Antibody mutations at a strand and loop patch of an SRPBCC family protein

The surface this antibody Fv covers is a short strand of an SRPBCC family protein from Actinomycetes, together with the loop that follows it and part of a neighbouring loop. All structures and binding effects here are model predictions, so experiments might show something different.

Target sequence: MIRNVHSRDLGVPAGPFVDRIQELWPPAWGRQEFDRPLGVGADGGHGPIRYHCTEYVPGSSITFEFSDRDGTHTLSASGTVLTHELIGRFALARRLQWALVIRWLHDACLEDFLDGCERAAGREPAAPARWSPWVRLVRRAFGLLMRQRQRA

Starting Fv: VH: QVQLVQSGGEVKKPGASVKVSCKASGYDISYNAISWVRQAPGQGLEWMGWIDAYNRKIKYAQKVQGRVSMTIDTHTSTANMELRSLRSDDTAVYYCAKILIILTVKKTYYEIDVWGQGTTVTVSS VL: DVVMTQSPLSLPVTLGQPASISCRSSQSVLDSNGNYYLSWFQQRPGQSPRRLIYKASNRASGVPDRFSGSGSGTDFTLKISRVEAEDVGVYYCMQDFQSPFTFGGGTKVEIK

Here is the predicted structure of the unmutated complex.
């Protein structure tokens, strides 16, 4: 079982940022788009990552299930802290893909997202996210491949 | 800090009406619901209904249906419950409670988490 | 309506000893996502209720870890591992799976 957690203290109540996940999603990682307005039952994702909303507590948390693998991701608020948690029960091939490639993209995306949330909260992140050379390389390769497959 | 502060206690005669107010702070009342629960002297808790400001829905307990009205004023962050045609068995402590609204694919669930301090209503002839 | 049956009605306990309170629902309170909509509240003398447990087993914020909830099917239990003087009061289970929300009759915990 894979568990990946990213948190950021926004310095203001974090609840409203849960409702704004789609608005604040970093464009460099593909727009977060759905087949209907964001809410329970909305089906979509960003780039090649597909998921649908299964639970929504307004101003508090929103949960998505992956459409093509066993797992979830949740954005939640507690006080001024915004937390993103990914839980995956991936098959061996996807676990290897995660460890070598996808985890690093995911980490970079979520840190960009949380930087954006912190800026929207009115302050500059102390340590702004920076993409590693590995992330830059993989993004270039995946961007090219995913555009051809229309997974964006 | 989430807090619900209720209006003061009241003494009423049978046949009158009472309005209990509940001021919410520390969260956005428009994204939530409020439940009303009462407790007669020496007795347990009895659910009276809820008002859902987010989905714009109200549900009253059957026992008080027709005599109760619940409103939320999102501008003042205040919920009100009015109980009409009071009887002596309406004597109780009345609580408002914050409800977390949990939206799922199949239905909406409501989860009580924070309670107000209570308002004593005494109905005596 | 879902009937919630608590036992015992009165529970005298010795300080430092465990306490266990039982709650049974007349029908399922389990949703399709595997969540039980069963909460436990504590009401100290002269005070409003305070949430201890939600979704059968999750401790609410600020609640000491000596409180725990468990259960499956229609049978639920609240346990206090070591009773303290401040634990005196009446404990209620409640289902919020469907309207009307219904409470158990209460269990009065007192120090003997």
């Amino acid at each position: 079982m894979i568990r990946n957690v990213h948190s950021r203290d926004l310095g203001v109540p974090a609840g409203p940022f849960v409702d704004r996940i789609q608005e604040l999603w970093p464009p460099a990682w593909g727009r977060q788009e759905f087949d209907r307005p964001l809410g329970v039952g909305a089906d979509g994702g960003h780039g090649p990552i597909r998921y649908h909303c299964t639970e929504y507590v307004p101003g508090s948390s929103i949960t998505f299930e992956f459409s093509d693998r066993d797992g979830t991701h949740t954005l939640s608020a507690s006080g001024t802290v915004l937390t993103h948690e990914l839980i995956g029960r991936f098959a061996l091939a996807r676990r290897l893909q995660w460890a070598l490639v996808i985890r690093w993209l995911h980490d970079a995306c979520l840190e960009d997202f949380l930087d954006g949330c912190e800026r929207a909260a009115g302050r500059e992140p102390a340590a702004p996210a920076r993409w590693s050379p590995w992330v830059r390389l993989v993004r270039r390769a995946f961007g090219l491949l995913m555009r051809q497959r229309q997974r964006a | 800090q989430v807090q619900l502060v209720q209006s003061g206690g009241e003494v009423k005669k049978p046949g009158a009406s009472v309005k209990v107010s509940c001021k919410a702070s520390g969260y956005d009342i428009s994204y939530n619901a409020i439940s009303w629960v009462r407790q007669a002297p020496g007795q347990g808790l009895e659910w009276m209904g809820w008002i859902d400001a987010y989905n714009r829905k109200i549900k009253y307990a059957q026992k008080v249906q027709g005599r109760v009205s619940m409103t939320i004023d999102t501008h003042t962050s205040t919920a009100n419950m009015e109980l009409r045609s009071l009887r002596s068995d309406d004597t109780a402590v009345y609580y408002c409670a914050k409800i977390l609204i949990i939206l799922t694919v199949k239905k909406t669930y409501y989860e009580i988490d924070v309670w107000g301090q209570g308002t004593t209503v005494t109905v005596s002839s | 309506d879902v009937v919630m049956t608590q036992s015992p009605l009165s529970l005298p306990v010795t300080l430092g000893q465990p306490a266990s309170i039982s709650c049974r629902s007349s029908q399922s309170v389990l949703d399709s996502n595997g969540n039980y909509y069963l909460s436990w509240f504590q009401q100290r003398p002269g005070q409003s209720p305070r949430r201890l447990i939600y979704k059968a087993s999750n401790r609410a914020s600020g609640v000491p870890d000596r409180f725990s909830g468990s259960g499956s099917g229609t049978d639920f239990t609240l346990k206090i591992s070591r009773v303290e003087a401040e634990d005196v009061g009446v404990y209620y289970c409640m289902q919020d799976f469907q309207s009307p929300f219904t409470f158990g009759g209460g269990t009065k915990v007192e120090i003997k």

Antibody residues carry H: or L: for the heavy or light chain and are numbered sequentially along each; unprefixed residues belong to the target. Each step mutates the parent sequence, meaning the best design so far.

Initially, CDR-H3 makes most of the contacts. H:Leu103 forms a backbone-to-backbone hydrogen bond with Tyr56 and rests against Tyr56 and Pro58. H:Ile102 lies on Glu55 and Val57, and H:Val105 meets Val40. From CDR-H1 and CDR-H2, H:Tyr31 and H:Tyr54 also lean on Pro58.

The H:T104S + L:N33V variant is predicted to bind far less avidly than the parent sequence. H:Thr104 only grazes Val40, Thr54 and Glu55, and L:Asn33 in CDR-L1 just brushes Thr54. Removing the threonine's methyl and the asparagine's amide leaves no reliable placement on the target, which such light contacts do not readily explain.

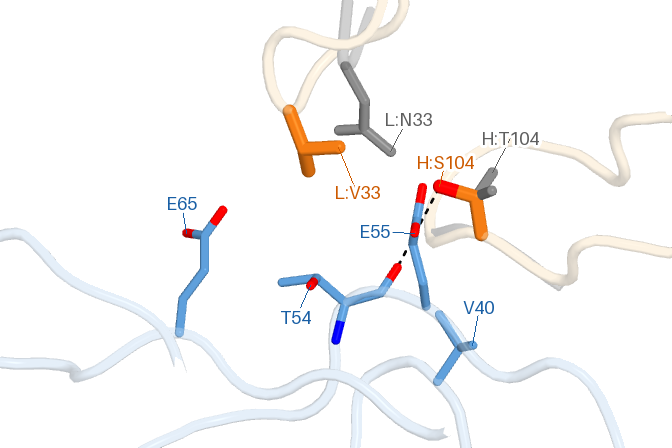
H:T104S + L:N33V near Val40, Thr54, Glu55 and Glu65, with old side chains gray, new ones orange and target residues blue. Each close-up shows one of several predicted models, with close polar atoms joined by dashes; a bond that most other predictions lack is treated as absent in the text.

H:L100Y + H:T104V leaves the antibody a much weaker predicted binder. H:Leu100, at the fringe of Val57, becomes a larger aromatic, while H:Thr104 keeps its shape but trades its hydroxyl for a methyl. The complex can no longer be modelled with confidence. Crowding or the lost hydroxyl could be responsible.

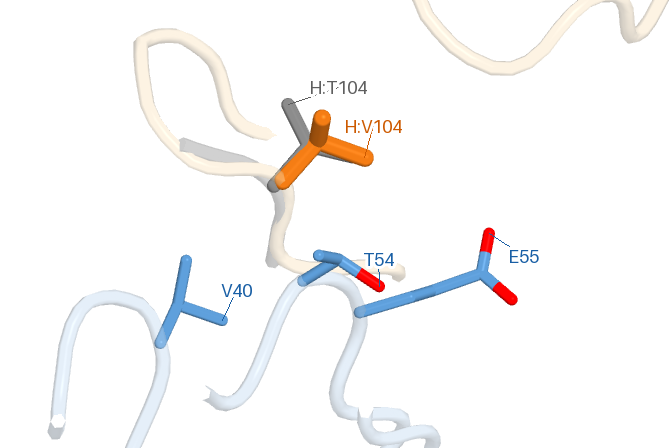
H:T104V beside Val40, Thr54 and Glu55.

H:Y54H + H:T104S is expected to weaken the complex severely. Histidine offers a smaller, more polar ring where tyrosine covers Pro58, and no dependable binding mode emerges. Serine at H:104 has now fared badly with different partners, which makes it a suspect without isolating its effect.

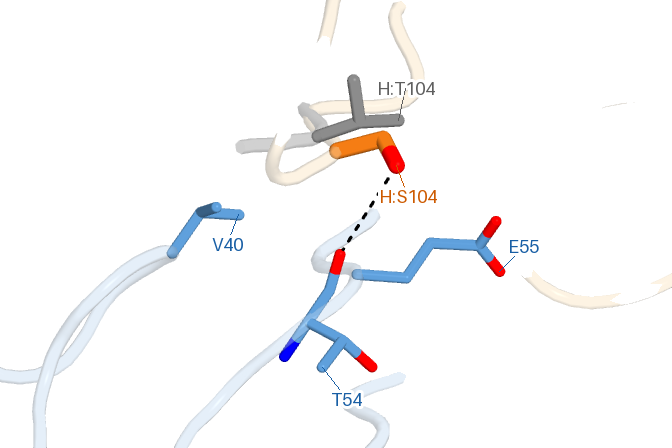
H:T104S next to Val40, Thr54 and Glu55.

With H:L103F + L:N33Q, predicted binding goes down sharply, and the antibody's placement becomes uncertain. Phenylalanine may be too bulky for the leucine's spot against Tyr56 and Pro58, where a poor fit could strain the backbone hydrogen bond. The longer amide near Thr54 might also contribute.

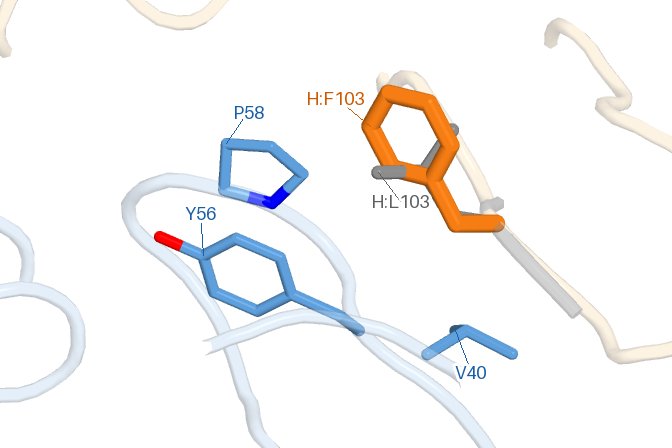
H:L103F with Val40, Tyr56 and Pro58.

For H:Y31R + H:L103V, predicted affinity is greatly diminished. Both original residues sit against Pro58. One becomes a flexible, charged chain and the other gets shorter, so reduced nonpolar cover of the proline is a plausible cause, though the variant gives no trustworthy structure to inspect.

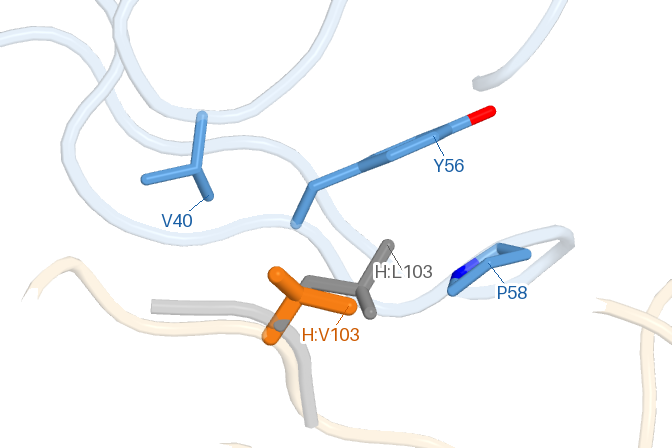
H:L103V alongside Val40, Tyr56 and Pro58.

The H:I102F + H:V105M variant is expected to bind much less avidly than the parent sequence. Compact, branched residues lying on Glu55, Val57 and Val40 give way to larger ones, and no convincing complex forms. These shallow contacts may have little room for extra bulk.

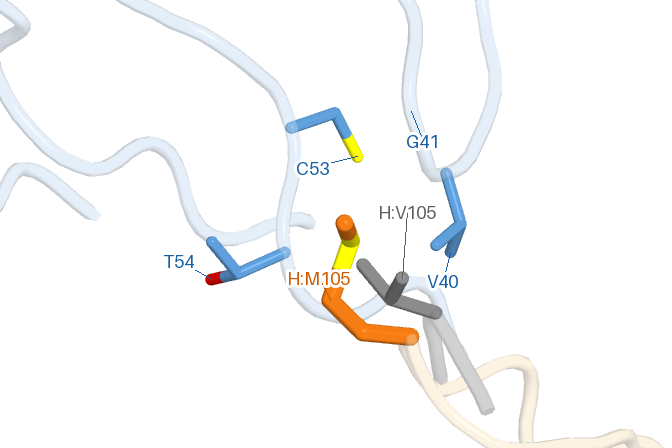
H:V105M near Val40, Gly41, Cys53 and Thr54.

L:N33K + L:D96N makes the antibody a stronger predicted binder, and this becomes the parent sequence. Where asparagine merely brushes Thr54, the longer, positive lysine forms a salt bridge with Glu65. H:Leu100 also settles onto Val57. Position L:96 in CDR-L3 has no lasting contact either way, though losing its negative charge could suit this acidic patch. The salt bridge is the most visible explanation, but the pair shares the credit.

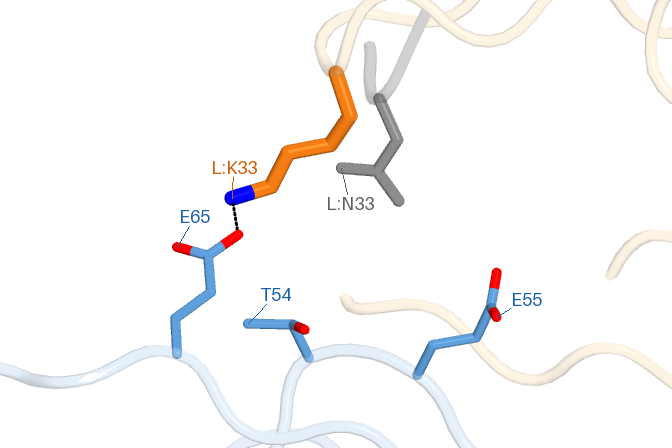
L:N33K with Thr54, Glu55 and Glu65.

H:I29F + H:I99Q is expected to strengthen the complex, and both mutations are carried forward. Neither position, in CDR-H1 and CDR-H3 respectively, touches the target consistently before or after. Contacts do not explain the gain; better support for the loops is one possibility.

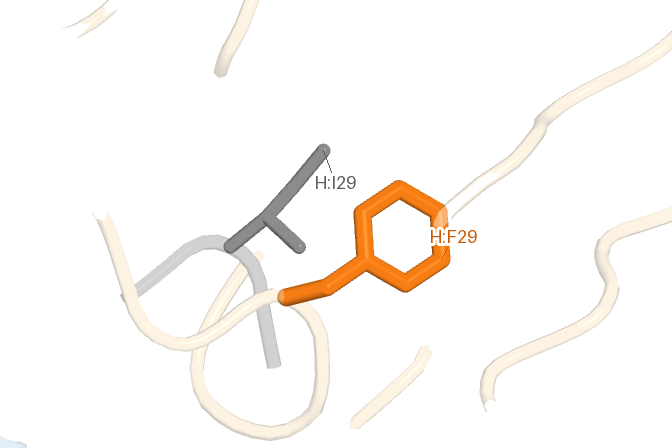
H:I29F, with no target residue close enough to be drawn.

With H:I102V + H:L103T, computed binding drops steeply and the docking becomes unreliable. Valine trims the side chain lying over Glu55 and Val57, while threonine puts a shorter, polar group by Tyr56 and Pro58. Together they probably remove too much nonpolar surface from the centre of the interface.

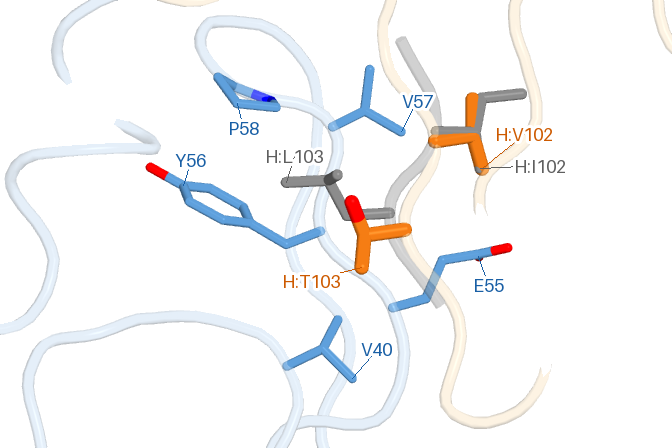
H:I102V + H:L103T with Val40, Glu55, Tyr56, Val57 and Pro58.

For H:Q99A + L:K33R, predicted affinity is roughly retained, and the parent sequence stays. Alanine at H:99 remains clear of the target, as glutamine does. Arginine at L:33 forms a salt bridge with Glu55 in place of the lysine's bridge to Glu65, suggesting that either glutamate can serve a long cationic side chain here.

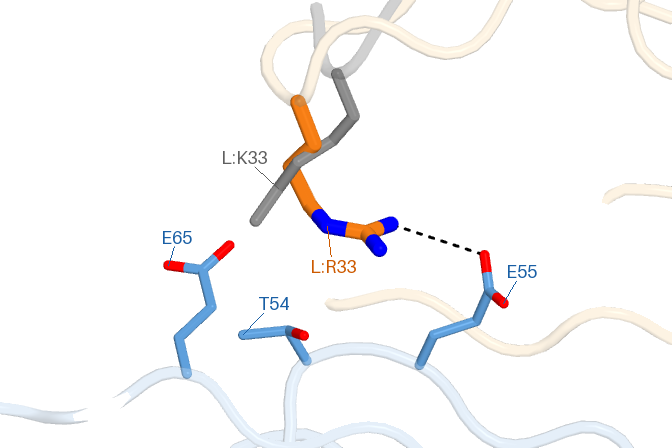
L:K33R near Thr54, Glu55 and Glu65.

The H:Y54F + H:I101L variant is predicted to bind less avidly than the parent sequence. Without its hydroxyl, the ring at H:54 loses steady contact with Pro58. Leucine at H:101 skims Tyr56, Val57 and Pro58 just as isoleucine does. The lost proline contact is the likelier cause, although altered branching at H:101 could shift the loop.

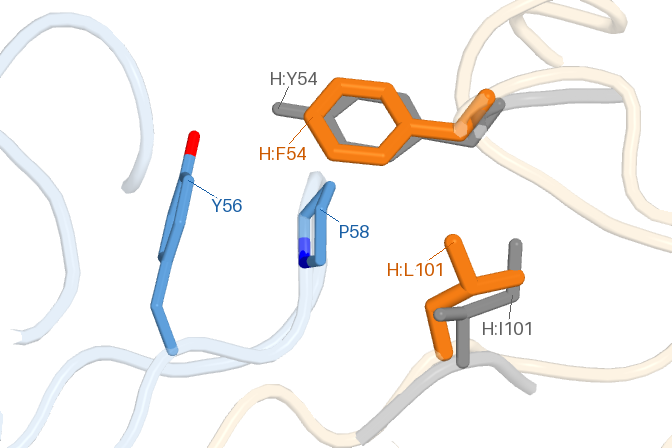
H:Y54F + H:I101L beside Tyr56 and Pro58.

H:S30T + H:L103I yields a stronger predicted binder and becomes the parent sequence. Isoleucine keeps the backbone hydrogen bond and the contacts with Tyr56 and Pro58, and now reaches Val40 too. Its leucine-sized, differently branched side chain may fit the site better. H:30 stays off the target, but neighbouring H:Tyr31 gains contact with Asp19 in a helix, so either mutation could be helping. The gain comes despite losing a salt bridge that the previous parent makes between L:Lys55 and Glu55.

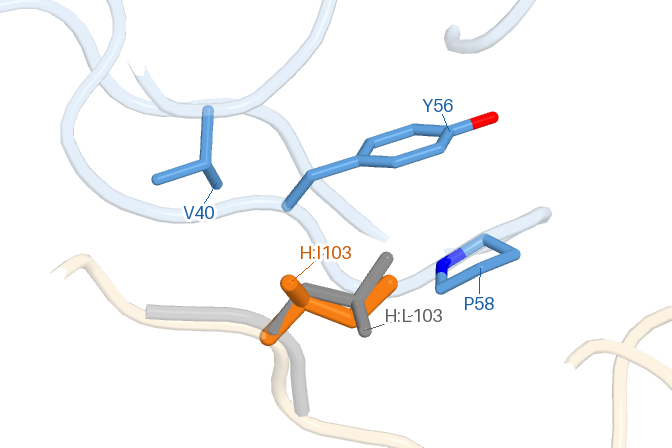
H:L103I with Val40, Tyr56 and Pro58.

H:I103V + H:T104R is expected to weaken the complex drastically, with no well-supported arrangement remaining. Valine shortens the side chain spanning Val40, Tyr56 and Pro58. Arginine might seem suited to nearby Glu55, but it is much larger than threonine and may not fit.

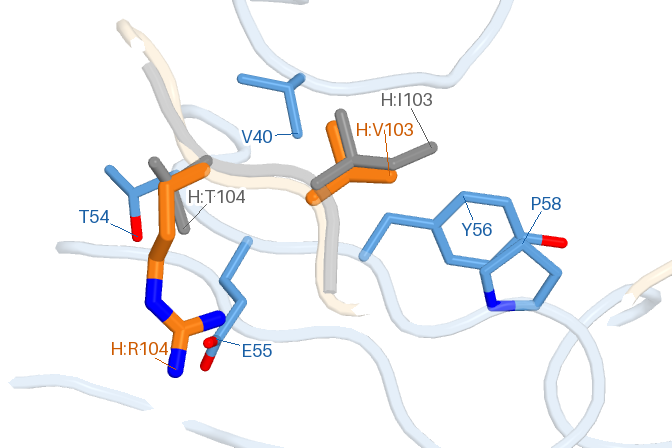
H:I103V + H:T104R laid onto the parent's pose, with Val40, Thr54, Glu55, Tyr56 and Pro58.

With H:I103V + L:K55N, predicted binding falls a long way, and the model cannot settle on a complex. L:Lys55 in CDR-L2 makes only glancing contact with Glu55 by now, though its charge may still matter. Every variant with valine at H:103 fares badly, suggesting that it is too small, but it is never tested alone.

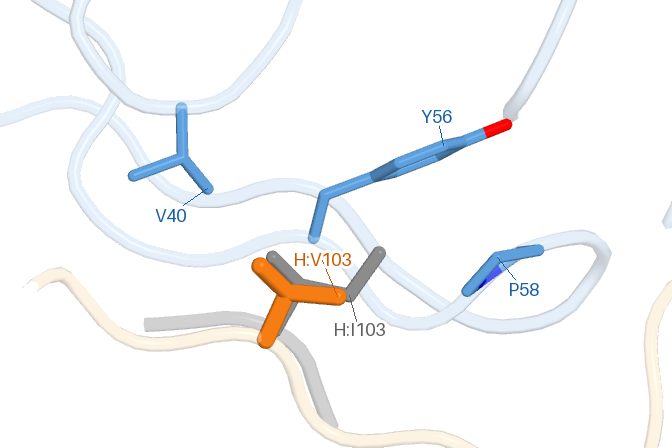
H:I103V laid onto the parent's pose, with Val40, Tyr56 and Pro58.

The best design overall carries H:I29F + H:S30T + H:I99Q + H:L103I + L:N33K + L:D96N. It is predicted to bind far better than the starting Fv, with a confidently modelled interface.

Final Fv: VH: QVQLVQSGGEVKKPGASVKVSCKASGYDFTYNAISWVRQAPGQGLEWMGWIDAYNRKIKYAQKVQGRVSMTIDTHTSTANMELRSLRSDDTAVYYCAKQLIIITVKKTYYEIDVWGQGTTVTVSS VL: DVVMTQSPLSLPVTLGQPASISCRSSQSVLDSKGNYYLSWFQQRPGQSPRRLIYKASNRASGVPDRFSGSGSGTDFTLKISRVEAEDVGVYYCMQNFQSPFTFGGGTKVEIK

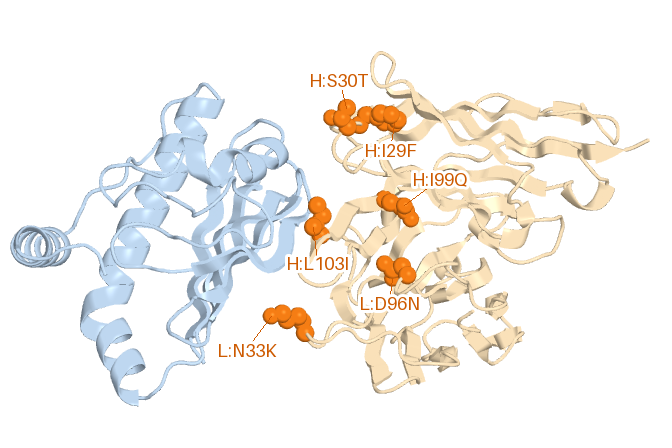
The whole final complex, with the target pale blue, the antibody pale orange and side chains that differ from the start as orange spheres.

For this target, the predictions favor a CDR-H3 that hydrogen-bonds to the Tyr56 backbone and covers the surrounding surface with aliphatic side chains. That means isoleucine, or else leucine, at H:103, with H:Ile102 over Glu55 and Val57, H:Leu100 on Val57, and H:Val105 against Val40 and Thr54. They also favor tyrosines at H:31 and H:54 around Pro58, and lysine or arginine at L:33 to reach a glutamate.

The changes to avoid, bearing in mind that all come in pairs, are smaller, polar or aromatic residues at H:103, resizing H:Ile102, enlarging H:Leu100 or H:Val105, and replacing either tyrosine. H:Thr104 and L:Lys55 are also best kept, since every variant that replaces them is predicted to bind far worse despite their light contacts.